# Fitting a nanobody to a bacterial acylphosphatase

The surface this nanobody covers on a bacterial acylphosphatase consists of a helical face and the loops and strands around it. It mixes aromatic and aliphatic side chains with charged ones.

Target: MVRFYFRFTGRVQGVGFRFFVAMNAERCHLTGWVKNMSDGSVTAEVQGTRVEIEKFLNLIQTGNRFVRVDEIEKEERPYEENEKRFHVRY

Starting nanobody: EVQLVESGGGLVQPGRSLTLSCAASGSISDYTIMGWYRQAPGKQRELVAAIMRRITLYADSVKGRFTISRDNAKNSIYLQMNSLRPEDTALYYCARFGFTSISPDYWGQGTQVTVSS

Computed backbone of the complex, before any changes:
């Protein structure tokens, strides 16, 4: 079990991208959070197995017609034992 | 193979409430993303709300007033619309999303909601 912080930049807009991130995280059985930043980027922390996180990132990078991820910053973070859900921060 | 049937639309006064229902005829898993879109005359169809498992998302214009919910036993989703405003007037569509995207692959025929004095 590992935890990562991510910062996504590009055409990563609004309710759509946070929803896209949150739903793919749930589909991959990850816990954590996602948040819009005032500079137009989206940040998240996710935790789970390395395999699940890799699948999640592949889904995010595949994107869709509304989403283009140009850059992903990645940083390992301490695992949080009591986190049981993925949620959207406002 | 999925059919989506909306109901519950109508004409209501501003400030009133309506509940929309959408029944799906095909098999829908808990991981299926379902949602509500709306289209006002002369405007593009826009996302109103979406749900997968326990995750819900709302358009900013409806947050705090609308609530999406899901009843897996009835293969249905609902949209509770409170504090309705004239700008909520639109044709409301139930939608099922593709597995890995936010683009719907199935749509209902829509139910009209008209908010007028």
């Amino acid at each position: 079990m590992v935890r990562f912080y991510f910062r996504f930049t590009g055409r990563v807009q609004g309710v759509g991208f946070r929803f896209f991130v949150a739903m793919n995280a749930e589909r991959c059985h990850l816990t954590g959070w996602v948040k819009n930043m005032s500079d137009g980027s989206v940040t998240a922390e996710v935790q789970g197995t390395r395999v699940e996180i890799e699948k999640f990132l592949n889904l995010i990078q595949t994107g869709n017609r509304f989403v283009r991820v140009d850059e992903i910053e990645k940083e390992e973070r301490p695992y949080e034992e009591n986190e049981k859900r993925f949620h959207v921060r406002y | 193979e999925v059919q989506l049937v909306e109901s519950g639309g109508g004409l209501v006064q501003p400030g009133r409430s309506l509940t929309l229902s959408c029944a799906a005829s095909g098999s829908i898993s808990d991981y299926t993303i379902m949602g509500w879109y709306r289209q006002a005359p002369g405007k593009q169809r826009e996302l109103v709300a979406a749900i997968m498992r326990r995750i819900t998302l709302y358009a900013d214009s409806v947050k705090g007033r609308f609530t999406i919910s899901r009843d897996n036993a009835k293969n249905s989703i609902y949209l509770q619309m409170n504090s309705l405003r004239p700008e909520d007037t639109a044709l409301y569509y139930c939608a099922r999303f593709g597995f890995t995207s936010i683009s719907p692959d199935y749509w209902g025929q829509g139910t009209q909601v008209t908010v007028s004095s």

Numbering is sequential along each chain and follows no antibody scheme. All structures and binding effects here are computed, not measured.

## 1. I51V/T100Y

The starting nanobody has no reliable modelled placement, so its contacts are unknown. What happens with I51V/T100Y, which shortens a CDR2 side chain and adds a ring to CDR3?

Prediction: The pair is tolerated, with little change. The placement remains uncertain, and the starting design is kept.

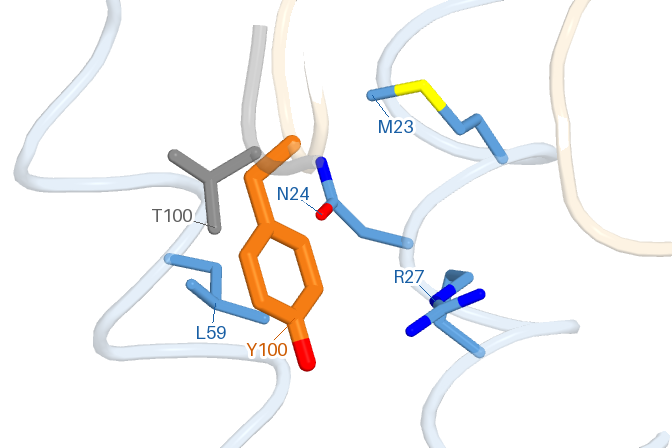
T100Y near target Met23, Asn24 and Arg27, with the old side chain gray, the new one orange and target residues blue. Each close-up shows one of several predicted models, with close polar atoms joined by dashes; the text follows the consensus of the predictions, so the two can differ.

## 2. I33V

Binder Ile33, in CDR1, likewise has no known contacts. Does removing one carbon through I33V matter?

Prediction: The effect is positive, making this the best design so far. The complex is now well defined, with Val33 against target Phe19 and Met23. A smaller hydrophobic group may let CDR1 settle against the helix.

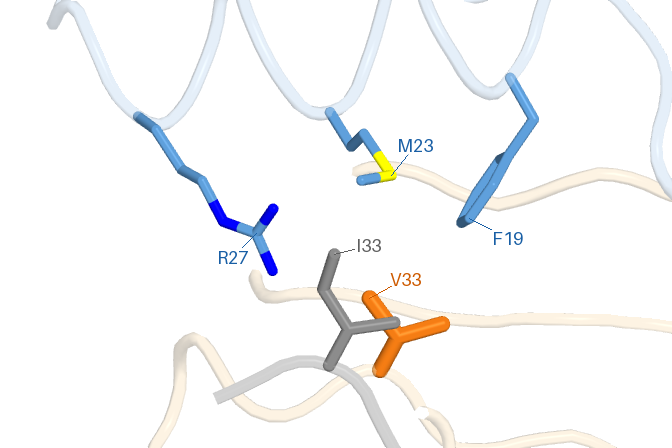
I33V beside target Phe19, Met23 and Arg27.

## 3. Y31A/Y58D

Binder Tyr31 (CDR1) rests on target Arg27 and makes a backbone hydrogen bond to it; binder Tyr58 (CDR2) makes one to target Tyr90. What follows from Y31A/Y58D?

Prediction: Modelled affinity is lower. The nanobody loses its defined position, suggesting that at least one ring helps seat it.

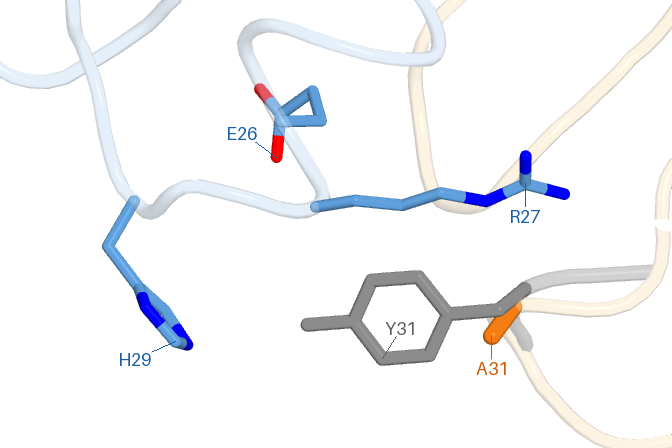
Y31A near target Glu26, Arg27 and His29.

## 4. I51E/Y58F

In CDR2, Ile51 grazes target Phe19, while Tyr58 has its backbone bond to target Tyr90. How does I51E/Y58F fare?

Prediction: The effect is strongly negative. No dependable complex emerges. A charge at hydrophobic position 51 seems a likelier cause than the lost hydroxyl, though neither edit is tested alone.

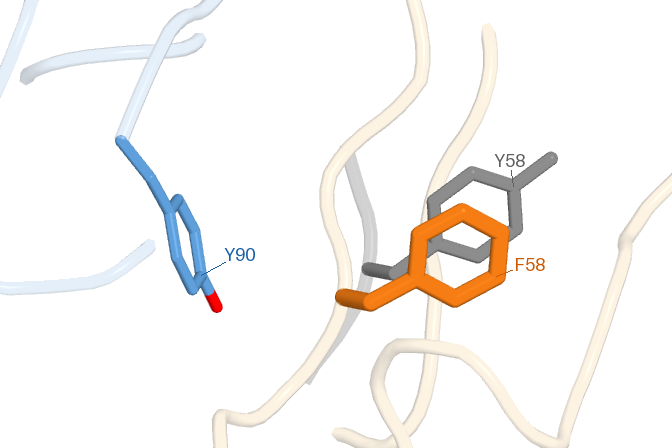
Y58F beside target Tyr90.

## 5. I55N/I102V

CDR2's Ile55 lies against target Phe19, Glu26 and Phe86, and CDR3's Ile102 against target Val15 and Phe20. What does I55N/I102V do?

Prediction: The pair is expected to be damaging. The binding geometry becomes uncertain, perhaps because both edits withdraw nonpolar surface from largely hydrophobic patches.

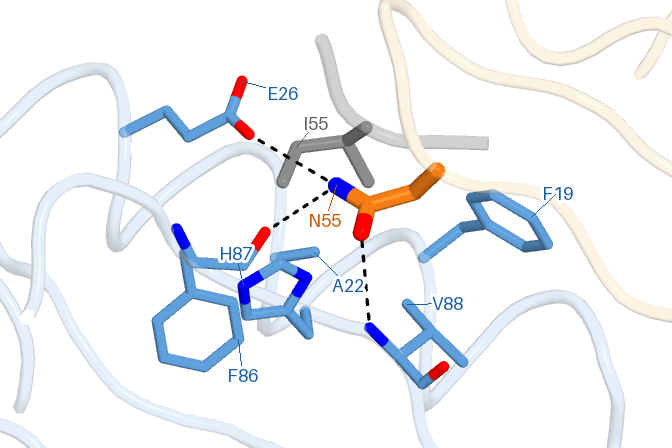
I55N among target Phe19, Ala22, Glu26 and Phe86.

## 6. T100G/S101G

In CDR3, Thr100 brushes target Arg27 and Asn64, and Ser101 brushes target Met23. What if T100G/S101G removes both side chains?

Prediction: Computed affinity is higher, and both edits are carried forward. The glycines make only faint contact, but binder Arg54 gains a backbone hydrogen bond to target Arg85, and binder Leu57 meets target Tyr90. Glycine's small size and flexibility may let the nanobody sit better overall.

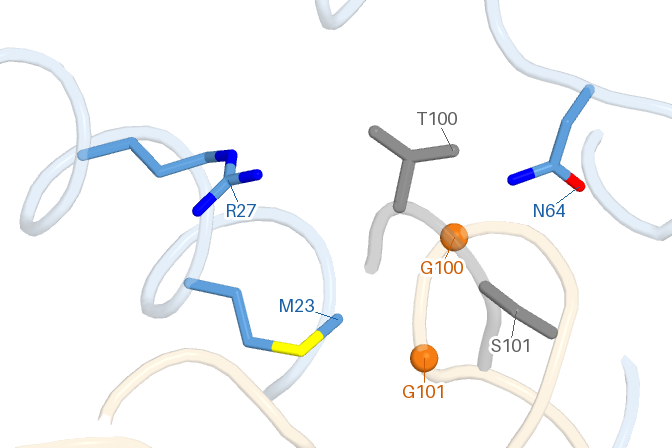
T100G/S101G near target Met23, Arg27 and Asn64.

## 7. Y31Q/Y58I

Binder Tyr31 still leans on target Arg27, and binder Tyr58 still bonds to target Tyr90. Where does Y31Q/Y58I lead?

Prediction: Expected affinity is much lower. Ile58 keeps the backbone bond, but Gln31 hardly reaches Arg27, and binder Arg53, Phe97 and Ile102 each lose some packing. A flat ring probably supports arginine better than a flexible amide does.

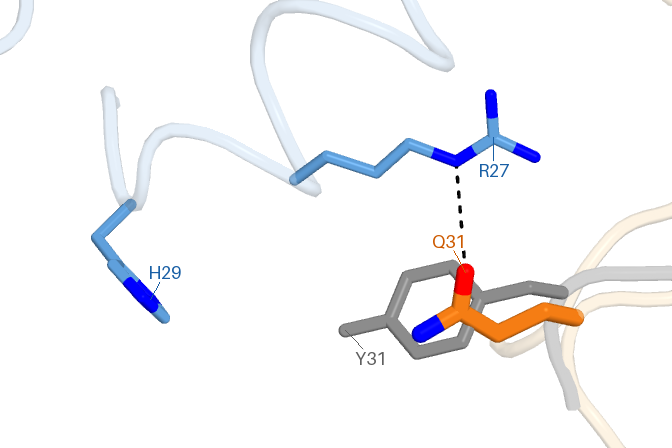
Y31Q beside target Arg27 and His29.

## 8. Y31N/G100L

Binder Gly100 skims target Met23 and Asn64, while binder Tyr31 lies on target Arg27. What comes of Y31N/G100L?

Prediction: A large negative effect results. Asn31 scarcely meets Arg27, and Leu100 finds only glancing contacts. Binder Met52 and Ile102 part from target Glu26 and Val12, respectively. The missing ring, a less pliable CDR3, or both could be responsible.

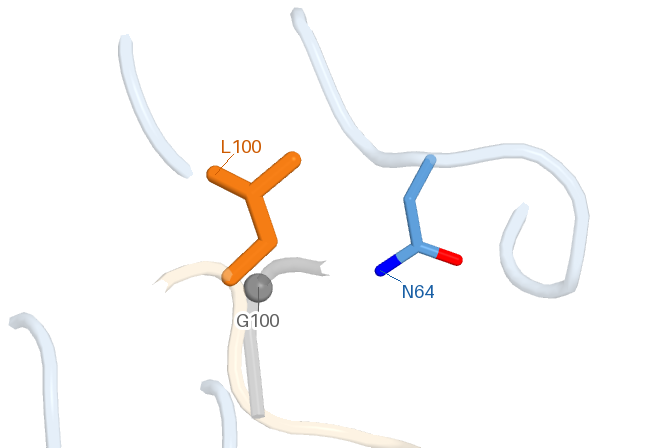
G100L near target Asn64.

## 9. Y31V/L57F

CDR2's Leu57 sits against target Val15, Phe19 and Tyr90. How does Y31V/L57F do, enlarging it while replacing the ring on target Arg27?

Prediction: This variant is computed to be highly damaging. Val31 only grazes Arg27, and Phe57 lies on target Arg18 and Phe19. Binder Asp60 gains a salt bridge to Arg18, but binder Ile102 loses its backbone hydrogen bond with target Val15. The bulkier residue at 57 may push CDR3 out of position.

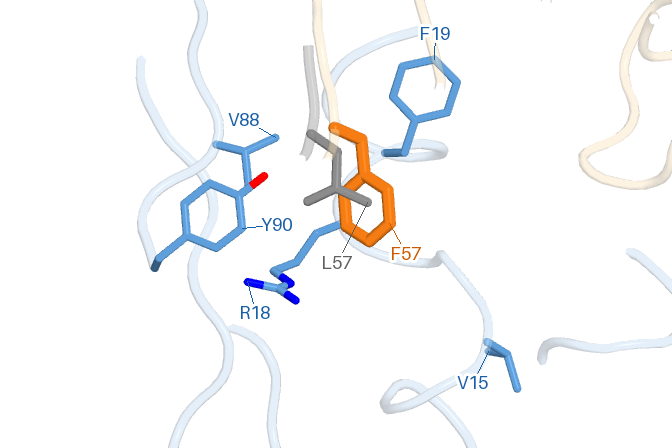
L57F among target Val15, Arg18, Phe19 and Tyr90.

## 10. M52I/R54E

In CDR2, Met52 contacts target Met23 and Glu26. Binder Arg54 touches target Arg85, a like charge, and makes a backbone hydrogen bond to it. What is the effect of M52I/R54E?

Prediction: Modelled affinity is far lower. The nanobody can no longer be placed reliably. Glutamate might attract Arg85 yet repel the target's nearby Glu26, and branched isoleucine may fit less readily than methionine.

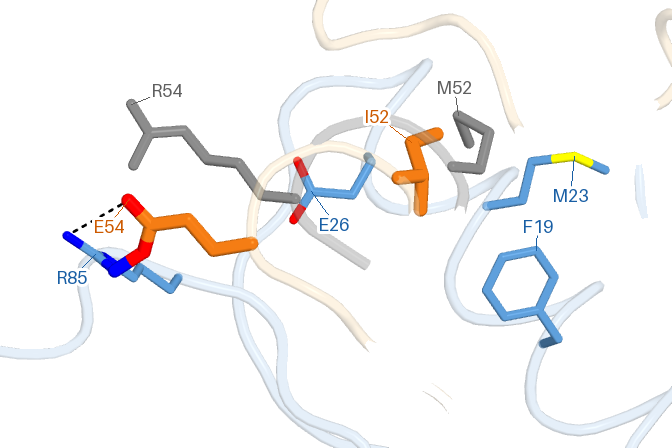
M52I/R54E near target Phe19, Met23, Glu26 and Arg85.

## 11. I55V/S103L

Binder Ile55 nestles among target Phe19, Ala22, Glu26 and Phe86, while CDR3's Ser103 just reaches target Phe66. What does I55V/S103L bring?

Prediction: The effect is strongly positive, and this becomes the best design so far. Val55 keeps the same neighbours, and Leu103 presses against target Gly14 and Phe66. Binder Tyr58 takes over from Leu57 in packing against target Tyr90. Leucine's new hydrophobic contact is a plausible cause, although the edits are not separated.

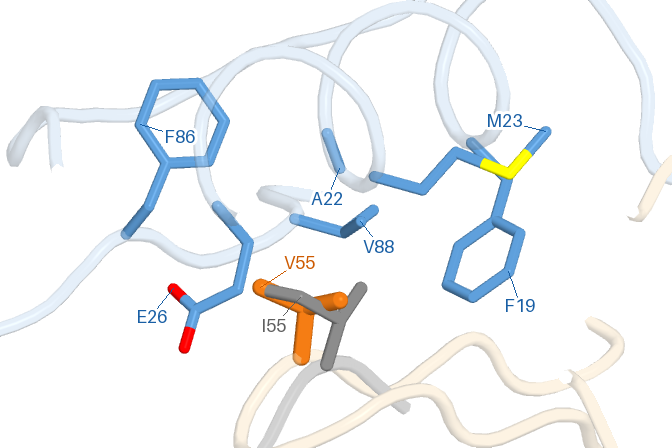
I55V among target Phe19, Ala22, Glu26 and Phe86.

## 12. V33I/G100T

Binder Val33 now lightly touches target Phe19 and Met23, as binder Gly100 does target Met23, Arg27 and Asn64. What if V33I/G100T restores the original residues?

Prediction: Computed affinity is much lower. Ile33 rests on Phe19 and Thr100 makes faint contacts, but binder Arg54 loses its bond to target Arg85, and binder Phe99 leaves target Phe66. Small residues here may make room for contacts elsewhere.

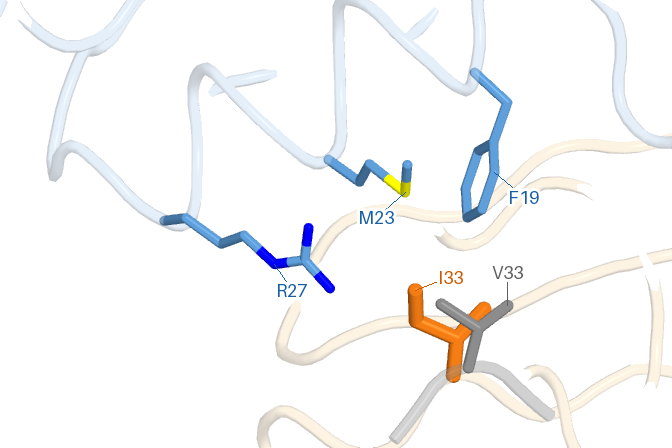
V33I beside target Phe19, Met23 and Arg27.

## 13. A50L/L57V

CDR2's Ala50 and Leu57 share target Phe19, with Leu57 also reaching target Val15 and Arg18. How does redistributing their bulk through A50L/L57V turn out?

Prediction: The effect is markedly negative. Both still meet Phe19, but Val57 misses Arg18, and CDR3 loses some packing on target Val12, Val15 and Phe66. Crowding at 50 or insufficient reach at 57 could explain it.

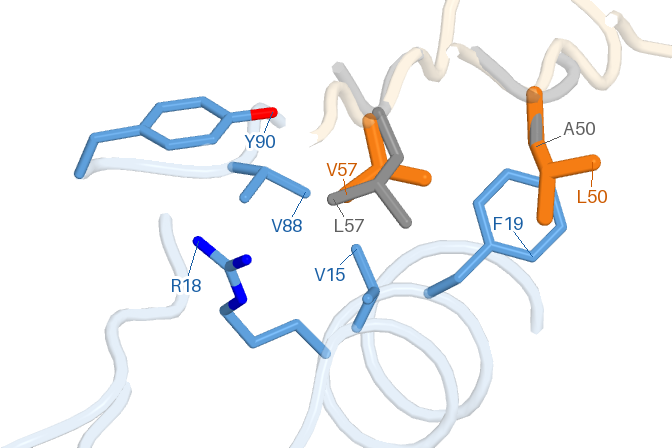
A50L/L57V near target Val15, Arg18 and Phe19.

## 14. M52Y

Binder Met52 lies along target Met23, Glu26 and Arg27. What happens when M52Y alone puts a ring there?

Prediction: The edit is expected to be severely damaging. Tyr52 keeps those neighbours and adds target Phe19, yet binder Tyr31, Phe97 and Phe99 lose packing. The rigid ring probably props the surfaces apart where methionine can bend.

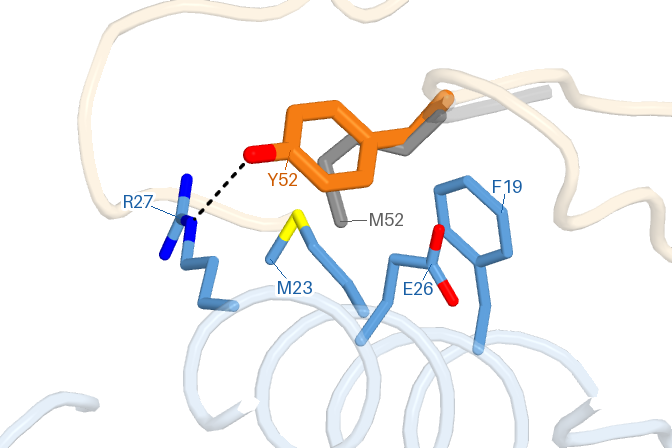
M52Y among target Phe19, Met23, Glu26 and Arg27.

## 15. L57A

Binder Leu57 spans target Val15, Arg18 and Phe19. What does trimming it with L57A do?

Prediction: Modelled affinity is far lower. Ala57 retains only Phe19, and binder Tyr31, Phe97 and Phe99 again lose packing, despite gains at binder Val33 and Ile102. Leucine's reach appears to steady the wider interface.

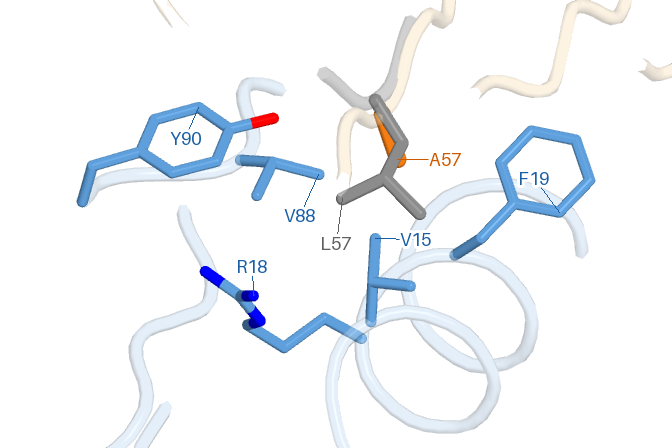
L57A beside target Val15, Arg18 and Phe19.

## 16. L57D/L103I

Binder Leu57 touches target Val15, Phe19 and the positively charged Arg18, while binder Leu103 covers target Gly14 and Phe66. How does L57D/L103I compare?

Prediction: The effect is negative. Asp57 forms a salt bridge with Arg18 and a hydrogen bond to target Tyr90, but leaves Val15. Ile103 loses Gly14, and binder Tyr58, Phe97 and Phe99 lose packing. The polar gains apparently do not repay these losses.

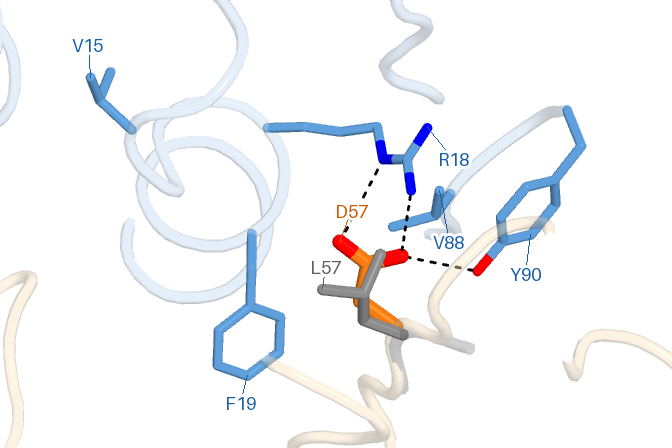
L57D among target Arg18, Phe19, Val88 and Tyr90.

## What this target wants

The overall best is variant 11, carrying I33V/I55V/T100G/S101G/S103L. Its interface is modelled with confidence, and its predicted affinity is far higher than the starting design's.

Final nanobody: EVQLVESGGGLVQPGRSLTLSCAASGSISDYTVMGWYRQAPGKQRELVAAIMRRVTLYADSVKGRFTISRDNAKNSIYLQMNSLRPEDTALYYCARFGFGGILPDYWGQGTQVTVSS

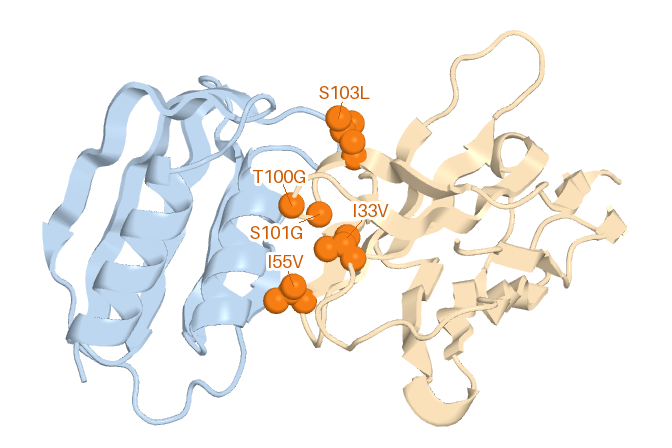
The final complex, with the target pale blue, the binder pale orange and side chains that differ from the start as orange spheres.

The predictions favor moderately sized hydrophobic side chains against the target's helix. Binder Ala50, Val55 and Leu57 surround target Phe19, and flexible binder Met52 lies on target Met23. In CDR3, Phe97, Phe99, Ile102 and Leu103 cover the target's loops around Val15 and Phe66, with a backbone hydrogen bond joining Ile102 to Val15.

Around this core, binder Arg53 and Arg54 form salt bridges with target Glu26, and binder Tyr31 and Tyr58 rest on target Arg27 and Tyr90. Small residues are favored where contact is light: valine at binder position 33 and the glycine pair at 100 and 101.

Single edits argue against tyrosine at binder position 52 and alanine at 57. Paired edits suggest, less conclusively, avoiding any replacement of the binder's Tyr31 or Leu57, acidic residues at 51 or 54, and reduced hydrophobic cover at 55 and 102 together. Above all, the predictions disfavor a local contact gained at the expense of packing elsewhere.